The binder covered a mostly helical surface of GTP pyrophosphokinase rsh, where small and nonpolar side chains lay among a few acidic ones beside a loop. In what follows, all structures and binding effects were computed, not measured.

Target sequence: MIGEAAAFAEKAHRGVFRKGTDIPYITHPLETAVIVSAFTDDEEMIAAALLHDVMEDAGVTKGELEEAFGARVACLVMDESEDKRKTWQERKGYTVRHLSTASRDIKILALGDKLSNMRSTARDYLVVGDAIWQRFNEKDKKKHAWYYWGIARALKELEEHVYYQEYIMLCRNVFGPDMCLSGEEFPHNYNS

Starting binder sequence: SESLLIILLEIKKMGGMTSGQIFKFALEILDSFLKNEEYREYDYEFVEDLIETFIEFLKEIFK

In silico complex, binder last:
Amino acid sequence: MIGEAAAFAEKAHRGVFRKGTDIPYITHPLETAVIVSAFTDDEEMIAAALLHDVMEDAGVTKGELEEAFGARVACLVMDESEDKRKTWQERKGYTVRHLSTASRDIKILALGDKLSNMRSTARDYLVVGDAIWQRFNEKDKKKHAWYYWGIARALKELEEHVYYQEYIMLCRNVFGPDMCLSGEEFPHNYNS
Amino acid sequence: SESLLIILLEIKKMGGMTSGQIFKFALEILDSFLKNEEYREYDYEFVEDLIETFIEFLKEIFK
Repeated sequence: MIGEAAAFAEKAHRGVFRKGTDIPYITHPLETAVIVSAFTDDEEMIAAALLHDVMEDAGVTKGELEEAFGARVACLVMDESEDKRKTWQERKGYTVRHLSTASRDIKILALGDKLSNMRSTARDYLVVGDAIWQRFNEKDKKKHAWYYWGIARALKELEEHVYYQEYIMLCRNVFGPDMCLSGEEFPHNYNS
Repeated sequence: SESLLIILLEIKKMGGMTSGQIFKFALEILDSFLKNEEYREYDYEFVEDLIETFIEFLKEIFK
């Protein structure tokens, strides 16, 4: 299952690069799967980590995933789907709230995805600083900080794992301290 | 890519590691090639071959 998922993801992401770099995009799903594999031996979880962006980024259908990898893998990948009719802030707010009450398995997948993203962002931040935010559709650093710290709060049940602790450290290095640590579920002004 | 294959085959032979531990170590090696600016000057075909070799290795360790 895992090897086939890796091959499928590589073909789906071929010729795609991480934003603002010449690093092949496939390195992100591979890294996500490695992180997830530290929490579980569940092959469907590891396969879902490898495949988590193929629907959003490569036009793969749920039916194609279900046929190739089964219903649970297809459902796990689809669970990260966003309602594209909504604004960036509405989609990310939904994600944080959803993760707050999600199963441990869904939280592990999210940590794998977001730690990989934070590693890439932190590396580039050391080189270009705040210019990095111009690479994204959302250019406001404070909104990115709100989102990534929101993920940190939603994933708190994983706090004893070194990967969660790394995620927190990277968030501090890039964004500074979480201004919402006093238990706010969303930033006090939602738009800041 | 021949250097990556040799390293990955030696990892497979070591024994005593889980498939997940082998995957992690192999990815660190792949990342050292792909995220090093010197190696990113290689042409696109080399990068694709390196990734395909890595994917074939994953098929073997999770077989």

The binder's second helix laid F23 and L27 against the target's L30 to V34 stretch. Its third helix ran from the target's loop at P24, past E10, A7 and A6, to G3 and I2. All mutations were in the binder, and each mutant was built from and compared with the running best, initially this starting design.

## Mutant 1: positions 23 and 52

F23->V with E52->A gave a large predicted loss. The F23 ring had covered the target's L30, A33 and V34, whereas E52 had only grazed target R14. The mutant could not be placed reliably on the target. Valine may have been too short for that nonpolar patch, although the two mutations were not separated.

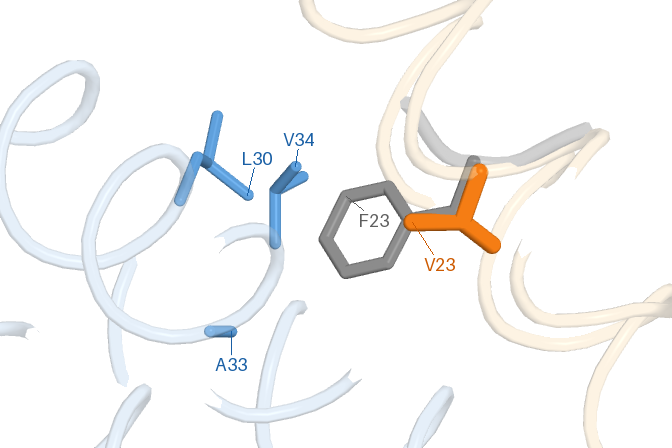
F23->V overlaid on the earlier design's pose near target L30, A33 and V34, with the old side chain gray, the new one orange and target residues blue. The close-ups each come from a single predicted structure, whose polar contacts are dashed; the discussion ignores those that don't recur across predictions.

## Mutant 2: positions 23, 48 and 52

Combining F23->M, E48->K and E52->K produced a large predicted loss, again without a dependable binding arrangement. Methionine is nonpolar but lacks the flat, rigid face of phenylalanine. E48 had made no lasting target contact, yet the two charge reversals could also have contributed.

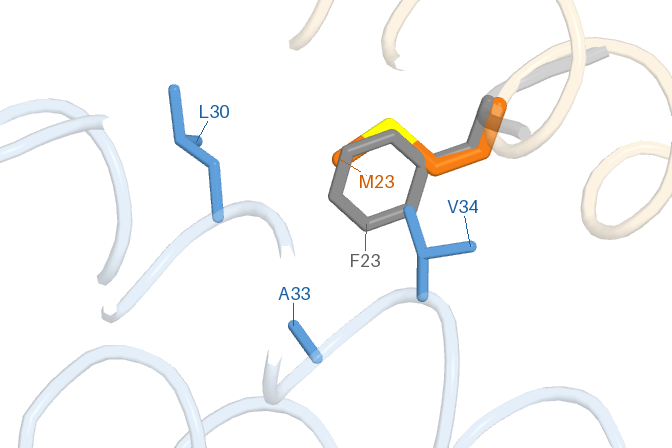
F23->M overlaid on the earlier design's pose near target L30, A33 and V34.

## Mutant 3: positions 55, 58 and 62

I55->L, L58->W and F62->M brought a large predicted loss. I55 had rested on the target's A6, A7 and E10, and F62 on its I2, while L58 brushed its G3, A6 and L30. No convincing complex emerged. Tryptophan may have crowded this shallow surface, but both flanking contacts had been altered too.

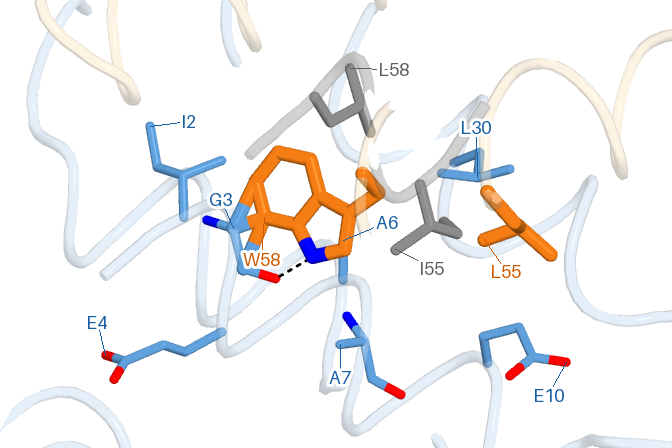
I55->L and L58->W near target G3, A6, A7, E10 and L30.

## Mutant 4: positions 24 and 27

K24->G and L27->Y yielded a predicted gain and became the running best. Tyrosine kept leucine's contacts with the target's L30, E31 and V34, while glycine gave up most of lysine's contact with V34. Elsewhere, binder Y44 met target F17. A broad ring may have covered this helix better, though neither mutation could be credited alone.

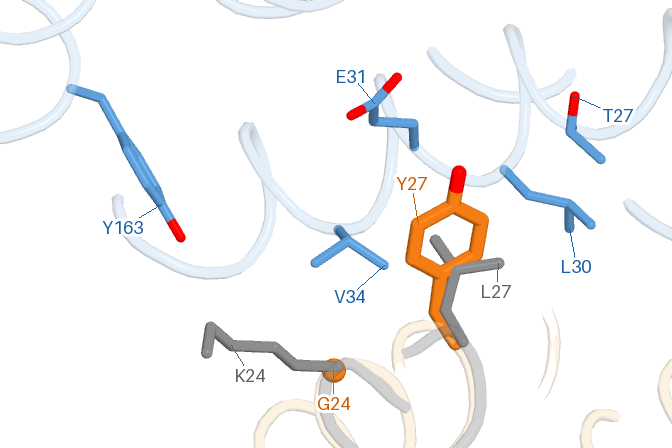
L27->Y and K24->G near target T27, L30, E31 and V34.

## Mutant 5: positions 31, 47 and 51

D31->E, V47->I and I51->T led to a large predicted loss, leaving the binder's position uncertain. D31 had no regular partner, but V47 had touched the target's P24, and I51 both P24 and I26. Placing a smaller, polar threonine against those nonpolar residues was a plausible cause.

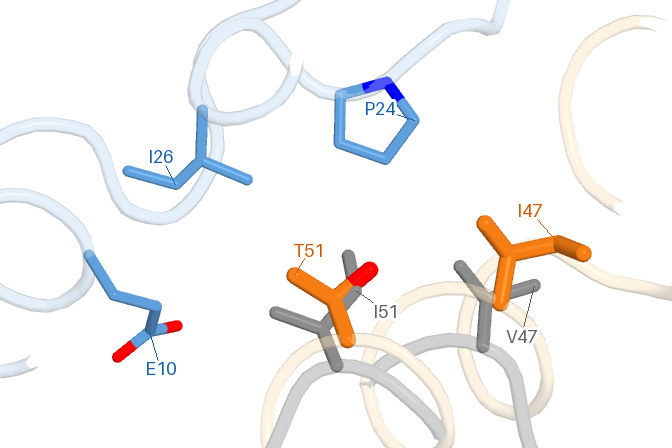
I51->T and V47->I near target E10, P24 and I26.

## Mutant 6: positions 44, 55 and 62

For Y44->R, I55->V and F62->V, the result was a large predicted loss. The original residues, all in the third helix, had contacted target F17, the target patch around A7, and target I2, respectively. With no trustworthy model of the complex, the effect of shrinking two nonpolar side chains could not be separated from that of adding a charge.

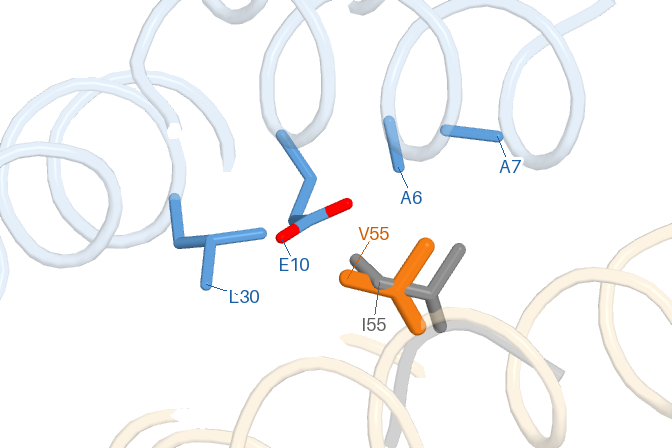
I55->V near target A6, A7, E10 and L30.

## Mutant 7: positions 20, 37 and 63

G20->V, E37->A and K63->Q made a predicted gain, and all three were carried forward. Valine lay against the target's S37, which glycine had scarcely reached, while positions 37 and 63 still had no stable partner. Binder E38 took over from K35 against target I23, and binder I51 reached target E10. The added nonpolar surface may have helped, as might these shifts.

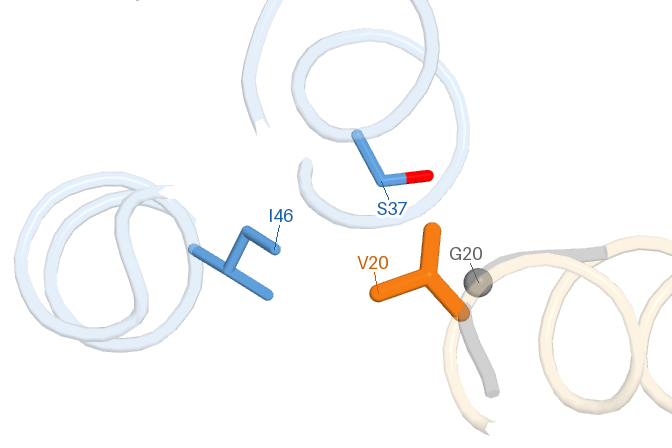
G20->V near target S37 and I46.

## Mutant 8: positions 44, 55 and 62

Y44->L, I55->L and F62->L resulted in a predicted loss. L44 still met target F17 and L62 still met target I2, but L55 kept A6 and E10 while losing A7. The binder's E38 and I51 lost their recent contacts, and its T18 and V20 engaged target D41. Nonpolar character alone seemed insufficient, suggesting that shape mattered.

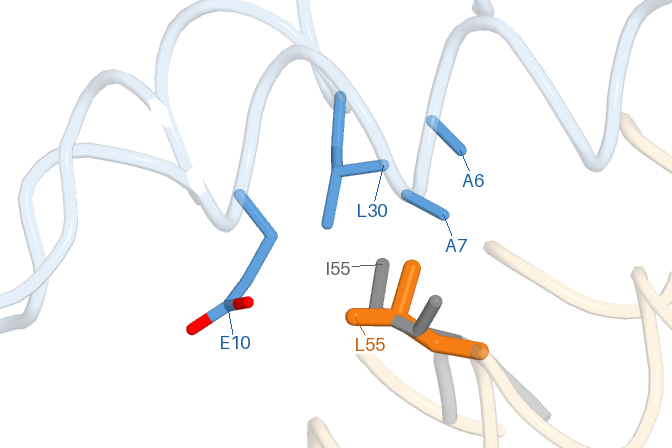
I55->L near target A6, A7, E10 and L30.

## Mutant 9: positions 19, 54 and 55

S19->K, F54->A and I55->V caused a large predicted loss, with no well-defined complex. S19 had made no consistent contact. Removing the F54 ring from target L30 while shortening neighboring I55 probably stripped too much nonpolar surface from the middle of the interface.

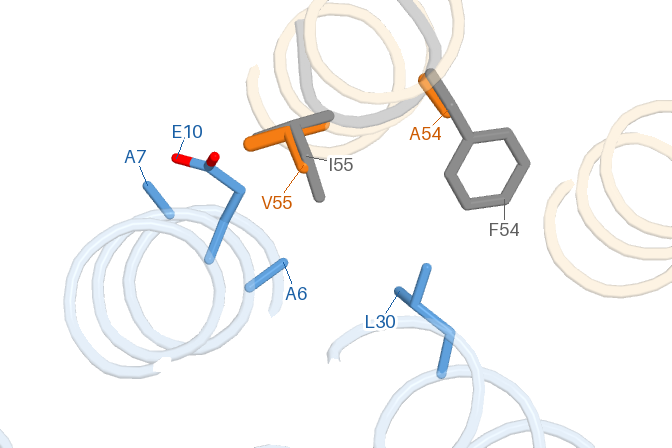
I55->V and F54->A near target A6, A7, E10 and L30.

## Mutant 10: positions 27 and 47

Y27->F with V47->A left predicted binding essentially unchanged, and the running best stayed. Phenylalanine kept the contacts with target L30, E31 and V34 and added T27, whereas alanine lost target P24. Binder K35 returned to target I23. The tyrosine hydroxyl appeared dispensable, unless opposing effects had cancelled.

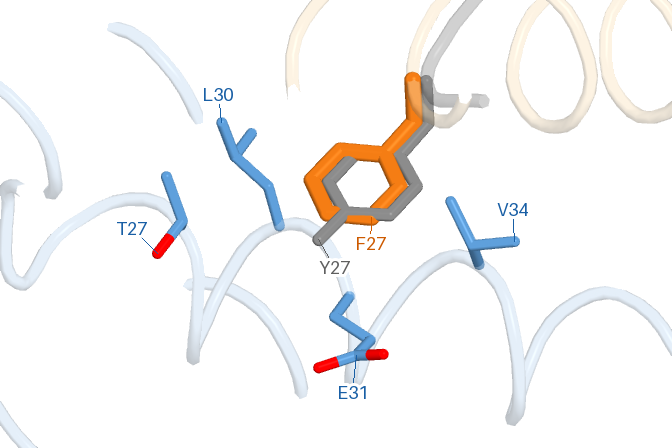
Y27->F near target T27, L30, E31 and V34.

## Mutant 11: positions 30, 54 and 55

L30->E, F54->Q and I55->F together gave a large predicted loss. The binder's L30 had skimmed the target's own L30, against which F54 also lay. The mutant found no reliable placement. Two polar groups beside that leucine would have been costly to bury, and a ring at 55 may have fitted poorly over the target's A6 and A7.

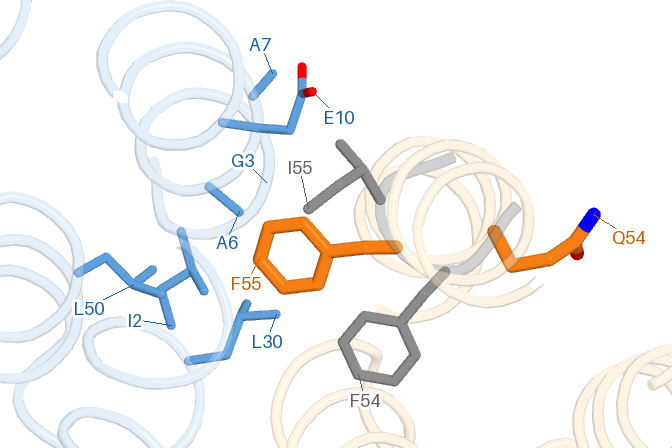
I55->F and F54->Q overlaid on the earlier design's pose near target A6, A7, E10 and L30.

## Mutant 12: positions 59 and 62

K59->H and F62->V came out as a predicted loss. Histidine touched target E4 where lysine had touched G3, and valine still reached target I2, presumably covering less of it. Binder V20 and F23 found additional partners, but binder E38 and I51 lost target I23 and E10, respectively, suggesting a slightly different seating.

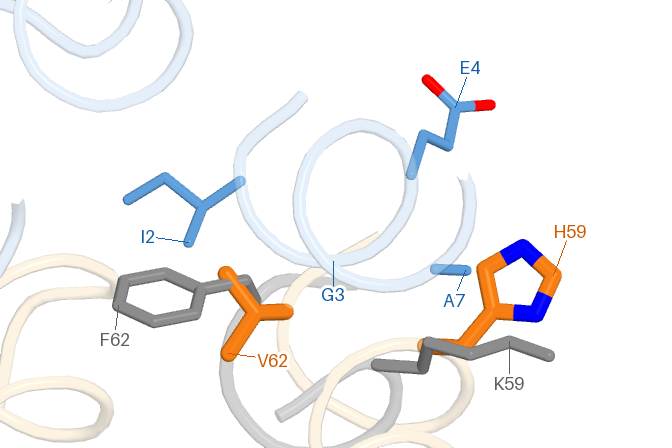
K59->H and F62->V near target I2, G3, E4 and A7.

## Mutant 13: positions 15, 34 and 44

G15->P, L34->I and Y44->R delivered a predicted gain and formed the new running best. Arginine retained tyrosine's contact with target F17 and added a salt bridge to target D22, a natural role for a long side chain with a positive tip. I34 settled against target I23, where leucine had only brushed T27, and P15 made no steady contact in its binder loop.

These additions apparently outweighed the lost contacts of binder V20 with target S37 and binder I51 with target E10. Arginine's presence here also suggested that it was not, by itself, the problem in mutant 6.

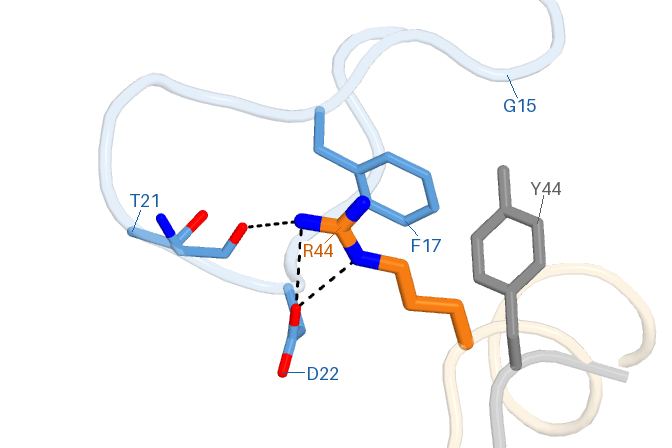
Y44->R near target G15, F17, T21 and D22.

## Mutant 14: positions 41, 47 and 59

E41->G, V47->I and K59->H made no appreciable predicted difference and were not retained. I47 reached target D22 as well as P24, H59 only grazed target G3 and E4, and position 41 remained without a partner. Binder Y27 and E38 gained hydrogen bonds to the target backbone, to no evident benefit. The tolerance of I47 and H59 pointed toward their companion mutations in mutants 5 and 12.

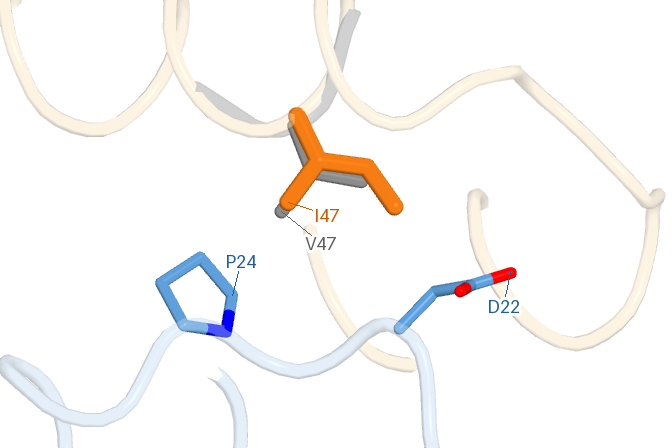
V47->I near target D22 and P24.

## Mutant 15: positions 47, 55 and 62

V47->I, I55->V and F62->V amounted to a predicted loss. I47 again added target D22 and V62 kept target I2, but V55 no longer reached target A6. Binder I34 and K35 lost target I23 and R123, respectively, while binder V20 and F23 gained contacts. Since I47 had been tolerated, the two smaller side chains were the likelier cause.

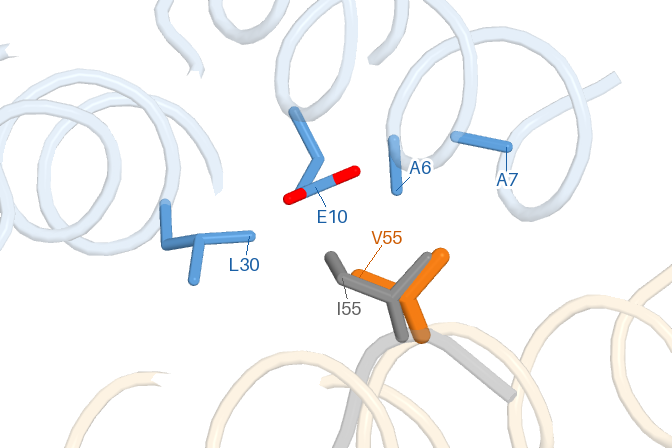
I55->V near target A6, A7, E10 and L30.

## Mutant 16: positions 24, 55 and 62

G24->R, I55->V and F62->V registered a predicted loss. Glycine had hardly touched target V34, whereas arginine lay against target S37 and hydrogen-bonded to it. However, V55 again lost target A6, V62 moved from target I2 to G3, and the wider shifts of mutant 15 recurred. The new hydrogen bond apparently could not offset the paired valines.

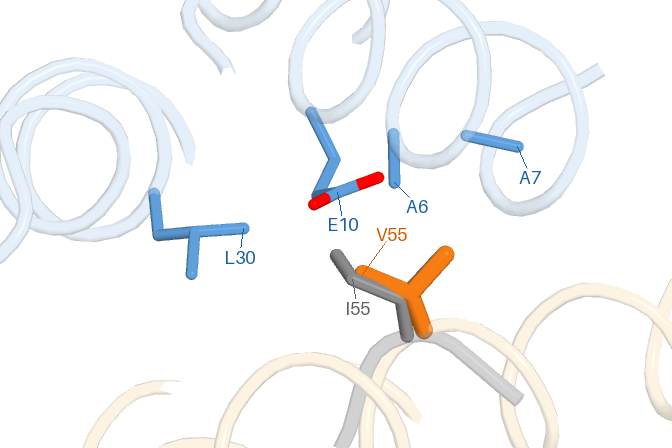
I55->V near target A6, A7, E10 and L30.

## The resulting design

Mutant 13 was the best overall, with a confidently modelled interface and a large predicted gain over the start. It carried G15->P, G20->V, K24->G, L27->Y, L34->I, E37->A, Y44->R and K63->Q.

Final binder sequence: SESLLIILLEIKKMPGMTSVQIFGFAYEILDSFIKNAEYREYDREFVEDLIETFIEFLKEIFQ

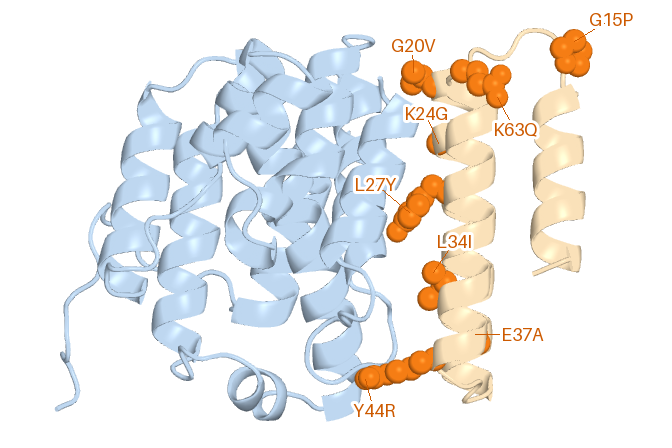
The whole final complex, with the target pale blue, the binder pale orange and side chains that differ from the start as orange spheres.

## What the target wanted

The predictions favored aromatic rings along the target's L30 to V34 stretch: binder F23, F54, and tyrosine or phenylalanine at 27. They also favored I55 over target A6, A7 and E10, and F62 against target I2. At the target's loop, the preferred combination was R44 beside F17 and D22, I34 against I23, and nonpolar I51 against P24 and I26. Binder position 47 appeared permissive.

The changes to avoid were smaller or polar residues at binder positions 23, 51 and 54, tryptophan at 58, and replacements for I55 or F62, even nonpolar ones. Because mutations always came in groups, each preference remained an inference. Overall, the predictions favored a closely fitted nonpolar face with a positive charge at its edge to meet target D22.